Target, a DNA-binding GntR family transcriptional regulator from Alphaproteobacteria: MAGDAIADLFVDRILEGLNAPGSRLTEREIASVAGCTHARAREALHHLEKAGAVRMFRHRGAVVLSAEDAPPQEIEAVWARLLSLLETLAGERLSASNSDLDARARFAAETAQLDRLGALAGDLKLTVLLKRLALHRAIVSVSA

Starting binder, a nanobody (VHH): EVQLVESGGGLVQAGGSLRLSCVASGINLRRRVMAWYRQPPGNERDWVATIFRDHILYADSVKGRFTVSRDNAKNTLYLQMNSLEPEDTATYYCWDPDAEIWGQGTLVTVSS

Co-folded model of the target and the binder:
């Protein structure tokens, strides 16, 4: 089993509040939940860090991102600027998500649109940065 | 109290199929991580599959042959096992990693 599939499962757990912002996420917990080896759990943690869901804590675990990792207003300001650049390059705007969606559904819908805009713009690096910001924004929006 | 009850095990010839059920009480499976494990005779429990929302993870040994699903209305987890082989012989358990609760298990025997 690939570590990225395990990481995707944990992104959803984080966005549903099952792993709260600011809480620790260990190799042991991942291995227990996903039924995988510690090597696979460590791979999953690296994927979660690359996606922008956690920051690494020593070599055996991580901490789920929270508002303490960056002030929300700074995140929103960077988001707005980078999104405007991607939209200009793509020739298309990001559509607002349905306000009735929970954090997980909003993140999924937003990510799909960012991928489409990135393909139109031909800019994979900007797309990756926006997706990391989108995930951080989504995680911070989850109430404990 | 959380309880998990497996059923559907039995004797089947190689190449055959079985569908196992795990009925849960005391928890709601809708947004729960649930797993299937199996314990071959004289061996330790081996992970088979994990399900959470739209995420389903399979052990390499069963991928393509086994399918996990759930029925939220019946609060029941399923394991559809196709193309069964003698090495699939084991007691199968459902597992709730967050509650750390095992079911009692159901025996599957695959004859050659």
């Amino acid at each position: 089993m690939a570590g990225d599939a395990i990481a995707d499962l944990f992104v959803d757990r984080i966005l549903e509040g099952l792993n709260a912002p600011g809480s620790r996420l260990t190799e042991r917990e991942i291995a227990s939940v996903a039924g995988c080896t510690h090597a696979r759990a460590r791979e999953a943690l690296h994927h979660l860090e690359k996606a922008g869901a956690v920051r690494m804590f020593r070599h055996r675990g991580a901490v789920v991102l929270s508002a303490e990792d960056a002030p929300p207003q700074e995140i929103e300001a960077v988001w707005a600027r980078l999104l405007s650049l991607l939209e200009t390059l793509a020739g298309e705007r990001l559509s607002a998500s349905n306000s009735d969606l929970d954090a997980r559904a909003r993140f999924a819908a937003e990510t799909a649109q960012l991928d489409r805009l990135g393909a139109l713009a031909g800019d994979l690096k900007l797309t990756v940065l926006l997706k990391r910001l989108a995930l951080h924004r989504a995680i911070v929006s989850v109430s404990a | 109290e959380v309880q998990l009850v497996e059923s559907g095990g039995g004797l089947v010839q190689a190449g055959g199929s079985l569908r196992l059920s795990c009925v849960a009480s005391g928890i709601n499976l809708r947004r729960r991580v649930m797993a299937w494990y199996r314990q071959p005779p004289g061996n330790e429990r081996d992970w088979v599959a994990t399900i959470f929302r739209d995420h389903i993870l399979y052990a390499d040994s069963v991928k393509g042959r086994f399918t996990v699903s759930r029925d939220n209305a019946k609060n029941t987890l399923y394991l559809q096992m196709n193309s069964l082989e003698p090495e699939d012989t084991a007691t199968y358990y459902c597992w709730d990693p967050d509650a750390e609760i095992w079911g009692q298990g159901t025996l599957v025997t695959v004859s050659s």

The site is largely helical and combines the nonpolar side chains of target Ala5, Leu9, Leu18, Val33 and Ala34 with the charges of Asp8, Asp12, Arg13, Glu16 and Arg104. The starting binder meets it mainly through Phe52, Arg53, His55 and Leu57 of CDR2, joined by its own Val33 in CDR1, Trp47 in the framework, and Pro97 and Asp98 in CDR3. Residues are numbered sequentially along each chain, not by an antibody scheme.

All structures and binding changes described here are computational predictions, not experimental observations. Each variant is compared with the parent sequence, meaning the best design up to that point.

## Variant 1: His55 to Asn

Changing binder His55 to Asn in CDR2 has a negative predicted effect. The histidine lies against target Asp8, Leu9 and Asp12 and forms a hydrogen bond with Asp12. The variant cannot be placed reliably on the target, so its contacts are unknown. Asparagine can also form hydrogen bonds, but may lack the reach and flat surface of the ring. His55 stays.

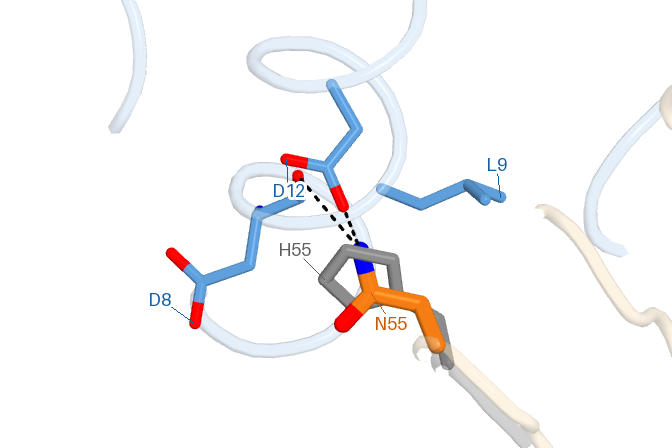
Binder His55 (gray) to Asn (orange), with target Asp8, Leu9 and Asp12 in blue. Here and below, any dashes link polar atoms that lie close in one sampled model; the description keeps to bonds found in a majority of the models.

## Variant 2: Arg32 to Ser

With binder Arg32 changed to Ser in CDR1, predicted binding is stronger. Neither residue makes a lasting contact with the target, so the benefit is probably indirect. Elsewhere, binder Tyr37 gains a hydrogen bond to the backbone of target Ser32, binder Thr50 meets target Val33, and binder Leu57 reaches target Ala34, while the Val33 residues of the two chains lose contact. Ser32 enters the parent sequence.

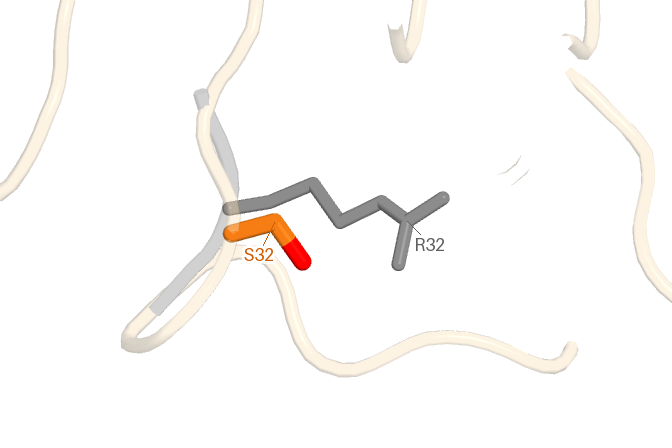
Binder Arg32 to Ser, with no target residue near enough to be shown.

## Variant 3: Val33 to Tyr

The modelled interaction gets much weaker on changing binder Val33 to Tyr. In the parent sequence, this CDR1 valine rests against target Arg13. No dependable arrangement of the complex emerges with tyrosine, whose large ring may not fit a space suited to a small, branched side chain. The replacement is dropped.

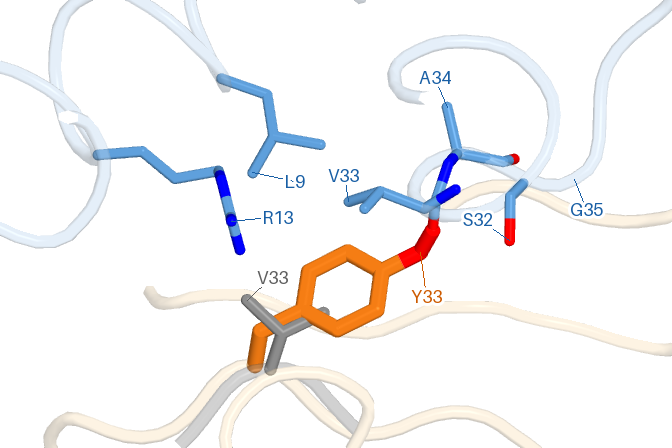
Binder Val33 to Tyr, with target Leu9, Arg13 and Ser32 through Gly35.

## Variant 4: Phe52 to Pro

Phe52 to Pro, in CDR2, gives a far poorer predicted binder. The phenyl ring covers target Leu9, Asp12, Arg13 and Leu18, whereas the position of the proline variant on the target is uncertain. Proline removes the aromatic surface and constrains the backbone, and either could contribute to the loss. Phe52 is retained.

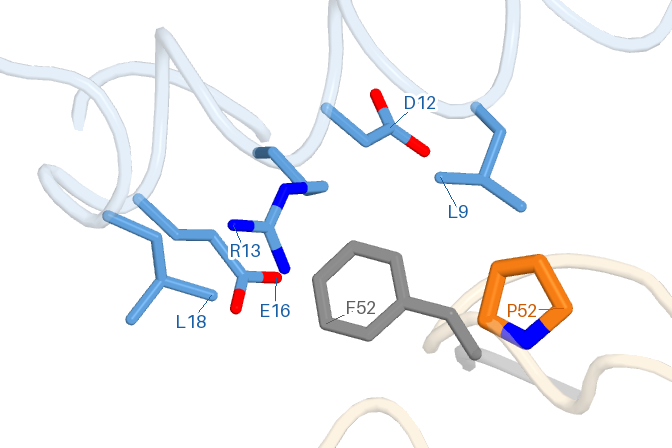
Binder Phe52 to Pro, with the variant overlaid on the parent's pose beside target Leu9, Asp12, Arg13, Glu16 and Leu18.

## Variant 5: Arg53 to Leu

For binder Arg53 to Leu in CDR2, the predicted effect is positive. Arginine forms a salt bridge with target Glu16 but also brings its positive charge close to target Arg104. Leucine lies against both of these and target Asp12. Binder Arg31 now pairs with Glu16, while binder Thr50 loses contact with target Val33. Relief of repulsion, along with the new packing, plausibly outweighs the original salt bridge. Leu53 is carried forward.

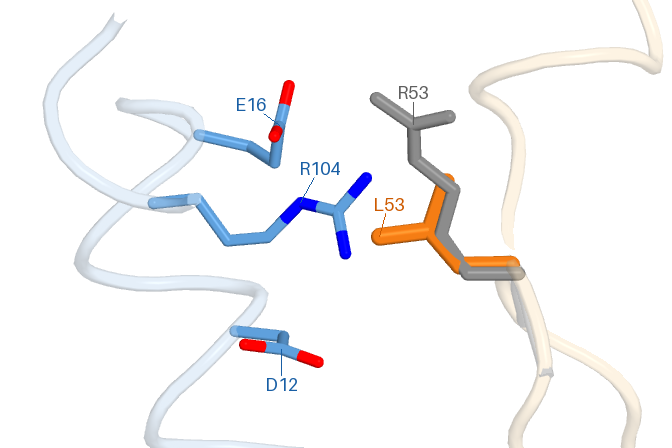
Binder Arg53 to Leu, with target Asp12, Glu16 and Arg104.

## Variant 6: Tyr58 to Trp

Predicted binding is essentially unchanged by binder Tyr58 to Trp. This CDR2 tyrosine has no persistent partner on the target, and tryptophan only grazes target Met1. The position seems too peripheral for a larger ring to add useful surface, and the parent sequence keeps Tyr58.

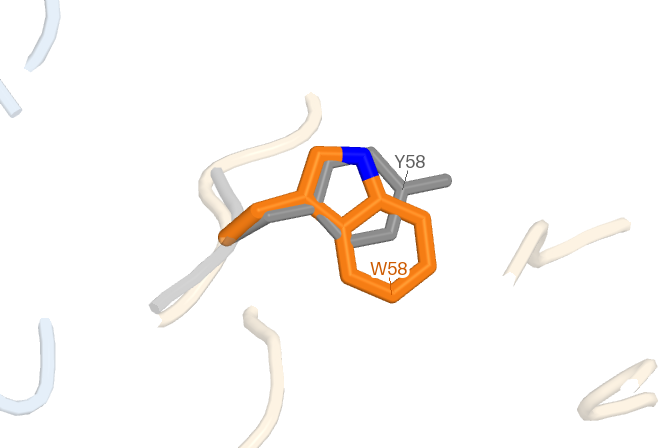
Binder Tyr58 to Trp, with no target residue within drawing range.

## Variant 7: Val33 to Thr

Val33 to Thr, in CDR1, yields a better predicted binder. Where valine simply rests against target Arg13, threonine forms a hydrogen bond with it, and binder Thr50 regains its contact with target Val33. Threonine has nearly the shape of valine but carries a hydroxyl group. Taken with the tyrosine result, this suggests that a polar group helps here provided the side chain stays small. Thr33 joins the parent sequence.

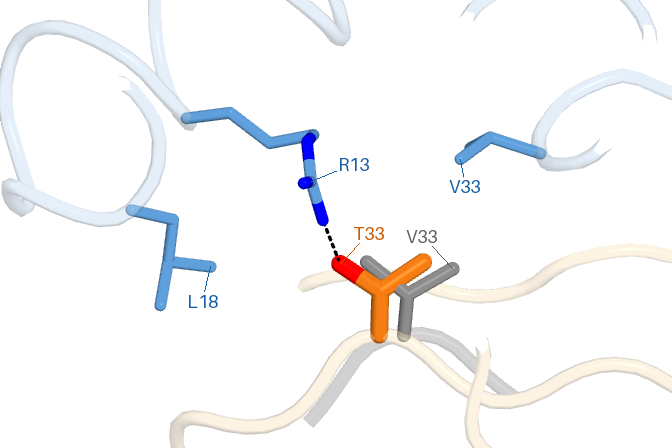
Binder Val33 to Thr, with target Arg13, Leu18 and Val33.

## Variant 8: Leu57 to Pro

Predicted binding is weaker after changing binder Leu57 to Pro in CDR2. Leucine spans a nonpolar patch made of target Ala5, Leu9 and Ala34. Proline keeps target Leu9 and picks up Met1 but loses both alanines, probably because its compact ring cannot extend across the patch. Leu57 stays.

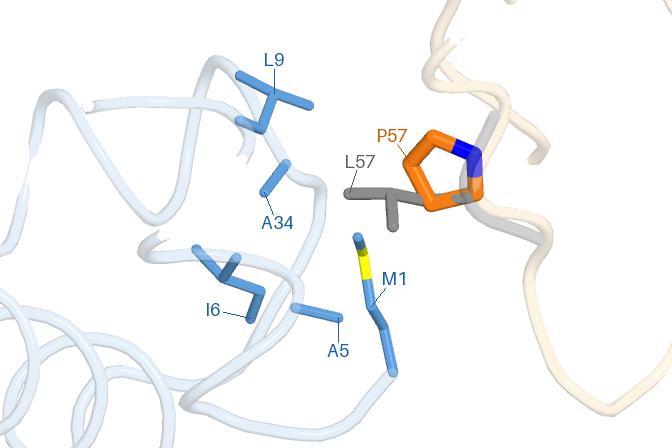
Binder Leu57 to Pro, with target Met1, Ala5, Ile6, Leu9 and Ala34.

## Variant 9: Phe52 to Tyr

The predicted effect of binder Phe52 to Tyr is about neutral. Phenylalanine at this stage contacts target Leu9, Asp12, Arg13, Glu16 and Leu18, and tyrosine preserves all but Glu16. Binder Leu53 also parts from Glu16, while binder Leu57 gains target Ile6. The shared ring appears to do the work, with no net benefit from the hydroxyl, so Phe52 remains.

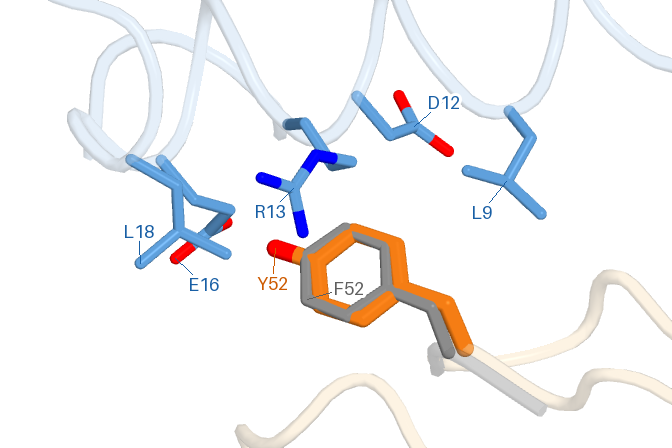
Binder Phe52 to Tyr, with target Leu9, Asp12, Arg13, Glu16 and Leu18.

## Variant 10: Asp98 to Ile

With binder Asp98 changed to Ile in CDR3, the modelled interaction gets weaker. Aspartate forms a salt bridge with target Arg13, although it also sits near the negative charge of target Glu29. Isoleucine only brushes Arg13, and a new contact between binder Leu57 and target Met1 does not make up the difference. The salt bridge seems to be worth more than the nearby repulsion costs. Asp98 is kept.

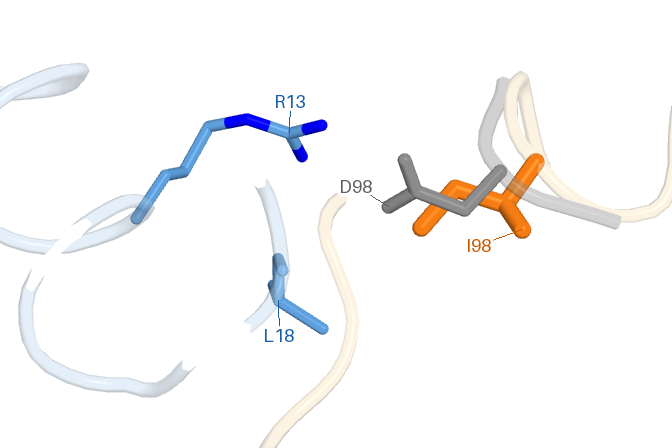
Binder Asp98 to Ile, with target Arg13 and Leu18.

## Variant 11: Phe52 to Ile

The Phe52 to Ile variant is a poorer predicted binder. Isoleucine holds on to target Leu9 and Arg13 and adds target Val33, but gives up Asp12, Glu16 and Leu18. Its neighbours are affected too: binder His55 loses target Asp8 and the hydrogen bond to Asp12, and binder Leu53 loses target Arg104.

New contacts appear, including a salt bridge from binder Asp54 to target Arg104, but do not compensate. Nonpolar character alone thus seems insufficient at position 52, where a flat ring may also help to seat the rest of CDR2. The parent sequence stands.

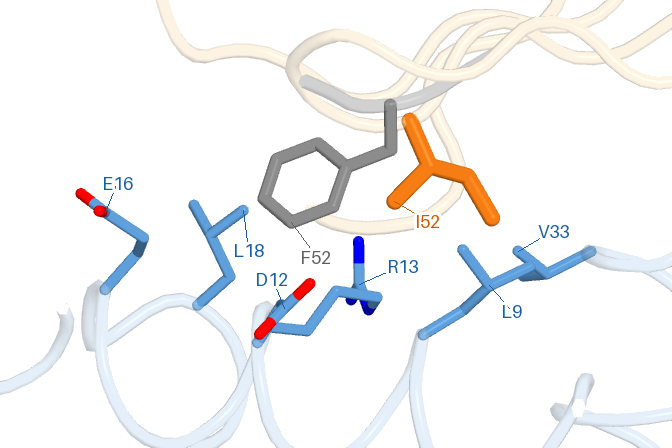
Binder Phe52 to Ile, with target Leu9, Asp12, Arg13, Glu16, Leu18 and Val33.

## Variant 12: Leu57 to Met

Binder Leu57 to Met leaves the modelled interaction about as strong as before. Methionine retains target Leu9 and Ala34 and trades Ala5 for Ile6, while binder Trp95 comes against target Ser32. A long, flexible nonpolar chain apparently covers this patch about as well as leucine does. The replacement is not adopted.

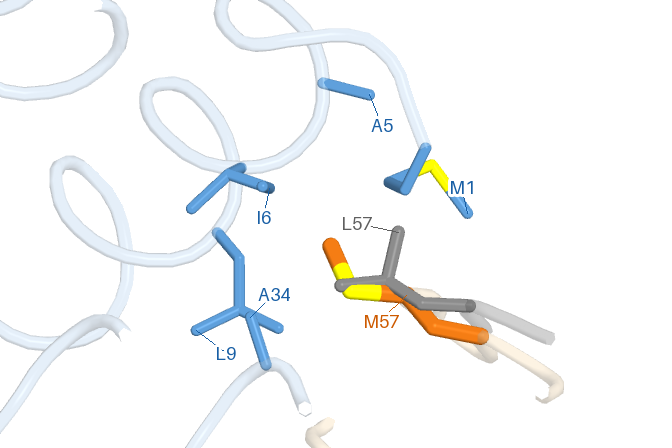
Binder Leu57 to Met, with target Met1, Ala5, Ile6, Leu9 and Ala34.

## Variant 13: Phe52 to Val

Binder Phe52 to Val has a strongly negative predicted effect. Valine reaches only Leu9 and Arg13 among the target residues that the ring covers. Binder Leu53 also loses target Asp12, and binder Leu57 exchanges target Ala34 for Met1 and Ile6. The larger loss than with isoleucine is consistent with a still smaller side chain leaving more of the surface uncovered. Phe52 is retained.

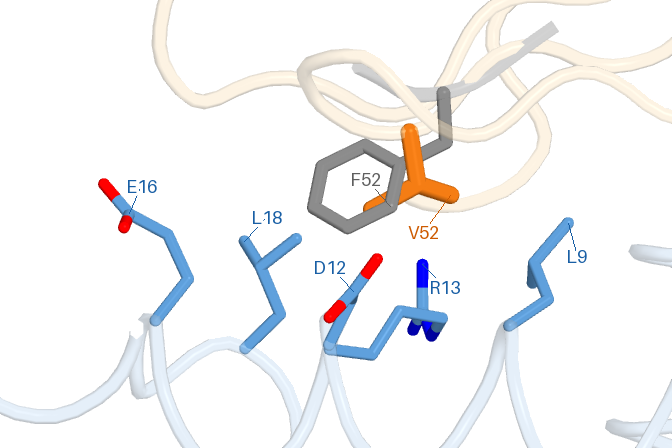
Binder Phe52 to Val, with target Leu9, Asp12, Arg13, Glu16 and Leu18.

## Variant 14: Arg31 to Lys

Arg31 to Lys, in CDR1, gives a comparable predicted binder. In the current parent sequence, the arginine no longer shows its earlier pairing with target Glu16 and only skims target Leu18. Lysine does form a salt bridge with Glu16, but such a pair may add little at the rim of an interface, where water competes for both charges. Arg31 stays.

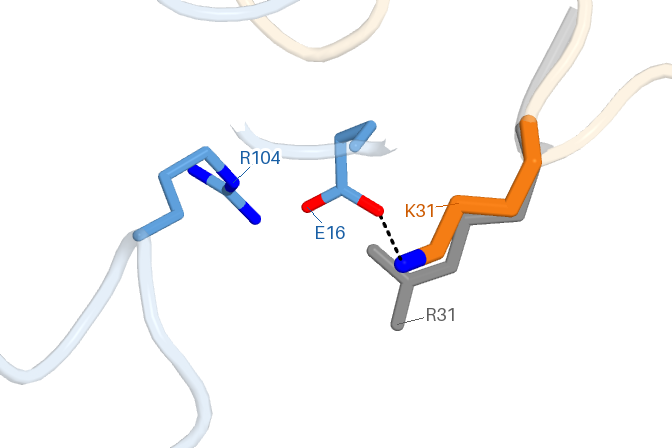
Binder Arg31 to Lys, with target Glu16 and Arg104.

## Variant 15: Arg31 to Thr

Predicted binding stays about the same with binder Arg31 changed to Thr. Like arginine, threonine makes only marginal contact with target Leu18, and binder Trp47 and Leu57 pick up target Met1 without evident benefit. Together with the lysine result, this suggests that neither length nor charge matters much here. The parent sequence is unchanged.

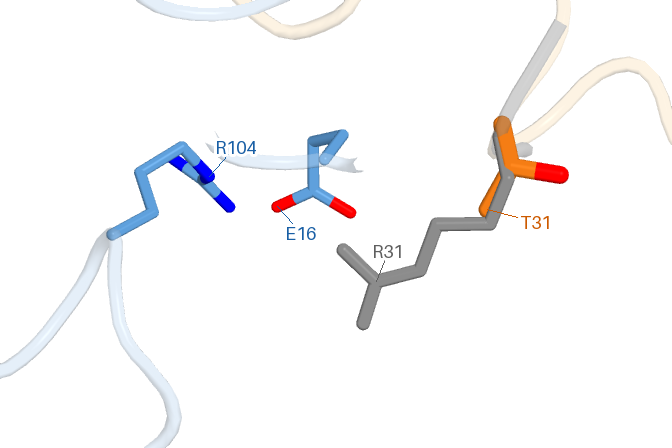
Binder Arg31 to Thr, with target Glu16 and Arg104.

## Variant 16: Leu57 to Val

Changing binder Leu57 to Val makes predicted binding weaker. The shorter side chain still meets target Ala5 but no longer reaches Leu9 or Ala34. Since methionine is tolerated and proline is not, the likely requirement is enough length to bridge target Leu9 and Ala34. Leu57 is kept.

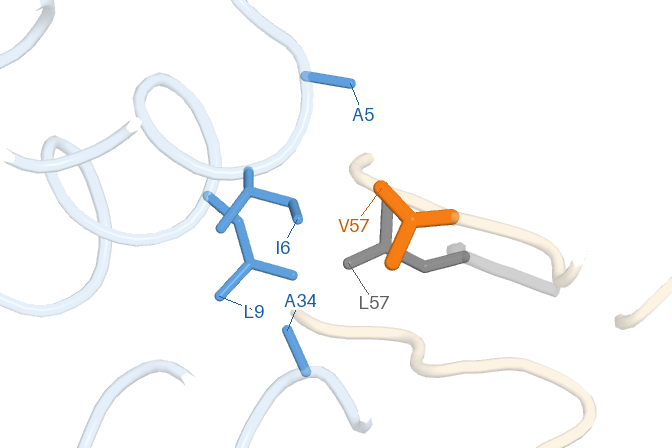
Binder Leu57 to Val, with target Ala5, Ile6, Leu9 and Ala34.

## Final design and target preferences

The best design overall: EVQLVESGGGLVQAGGSLRLSCVASGINLRRSTMAWYRQPPGNERDWVATIFLDHILYADSVKGRFTVSRDNAKNTLYLQMNSLEPEDTATYYCWDPDAEIWGQGTLVTVSS

It carries Arg32 to Ser, Val33 to Thr and Arg53 to Leu. It is a far better predicted binder than the starting nanobody, and its interface is modelled with confidence.

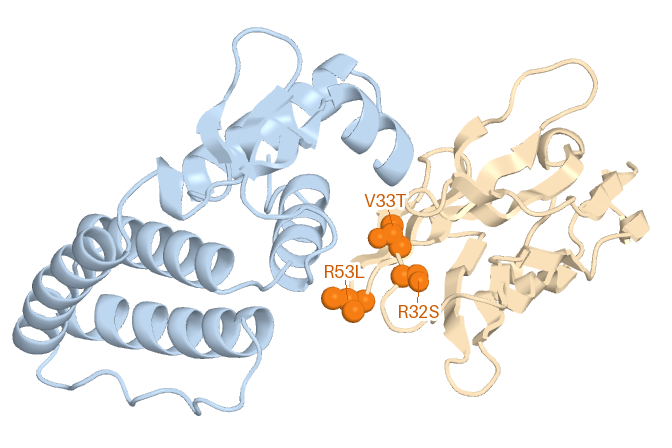
The whole final complex, with the target in pale blue, the binder in pale orange and the replaced side chains Ser32, Thr33 and Leu53 as orange spheres.

The predictions favor an interface built on CDR2, laid along the target helix that bears Leu9, Asp12 and Arg13. Binder position 52 calls for an aromatic ring, either Phe or Tyr, and position 57 for a long nonpolar side chain such as Leu or Met. Histidine is preferred to asparagine at 55, where it forms a hydrogen bond with target Asp12. At 53, next to target Arg104, uncharged leucine is preferred to arginine.

Target Arg13 is best served by polar partners, namely a small hydrogen-bonding threonine at binder position 33 and a negative charge at 98. Serine is favored over arginine at binder position 32, apparently indirectly, while 31 and 58 are indifferent to the replacements tried. Binder Tyr37, Trp47, Thr50 and Pro97 add contacts along target Ser32 through Gly35, although their importance is untested.

In the binder, the predictions argue against a bulky ring at 33, a smaller aliphatic side chain at 52 or 57, proline at either of those positions, a positive charge at 53, and loss of the salt bridge from 98.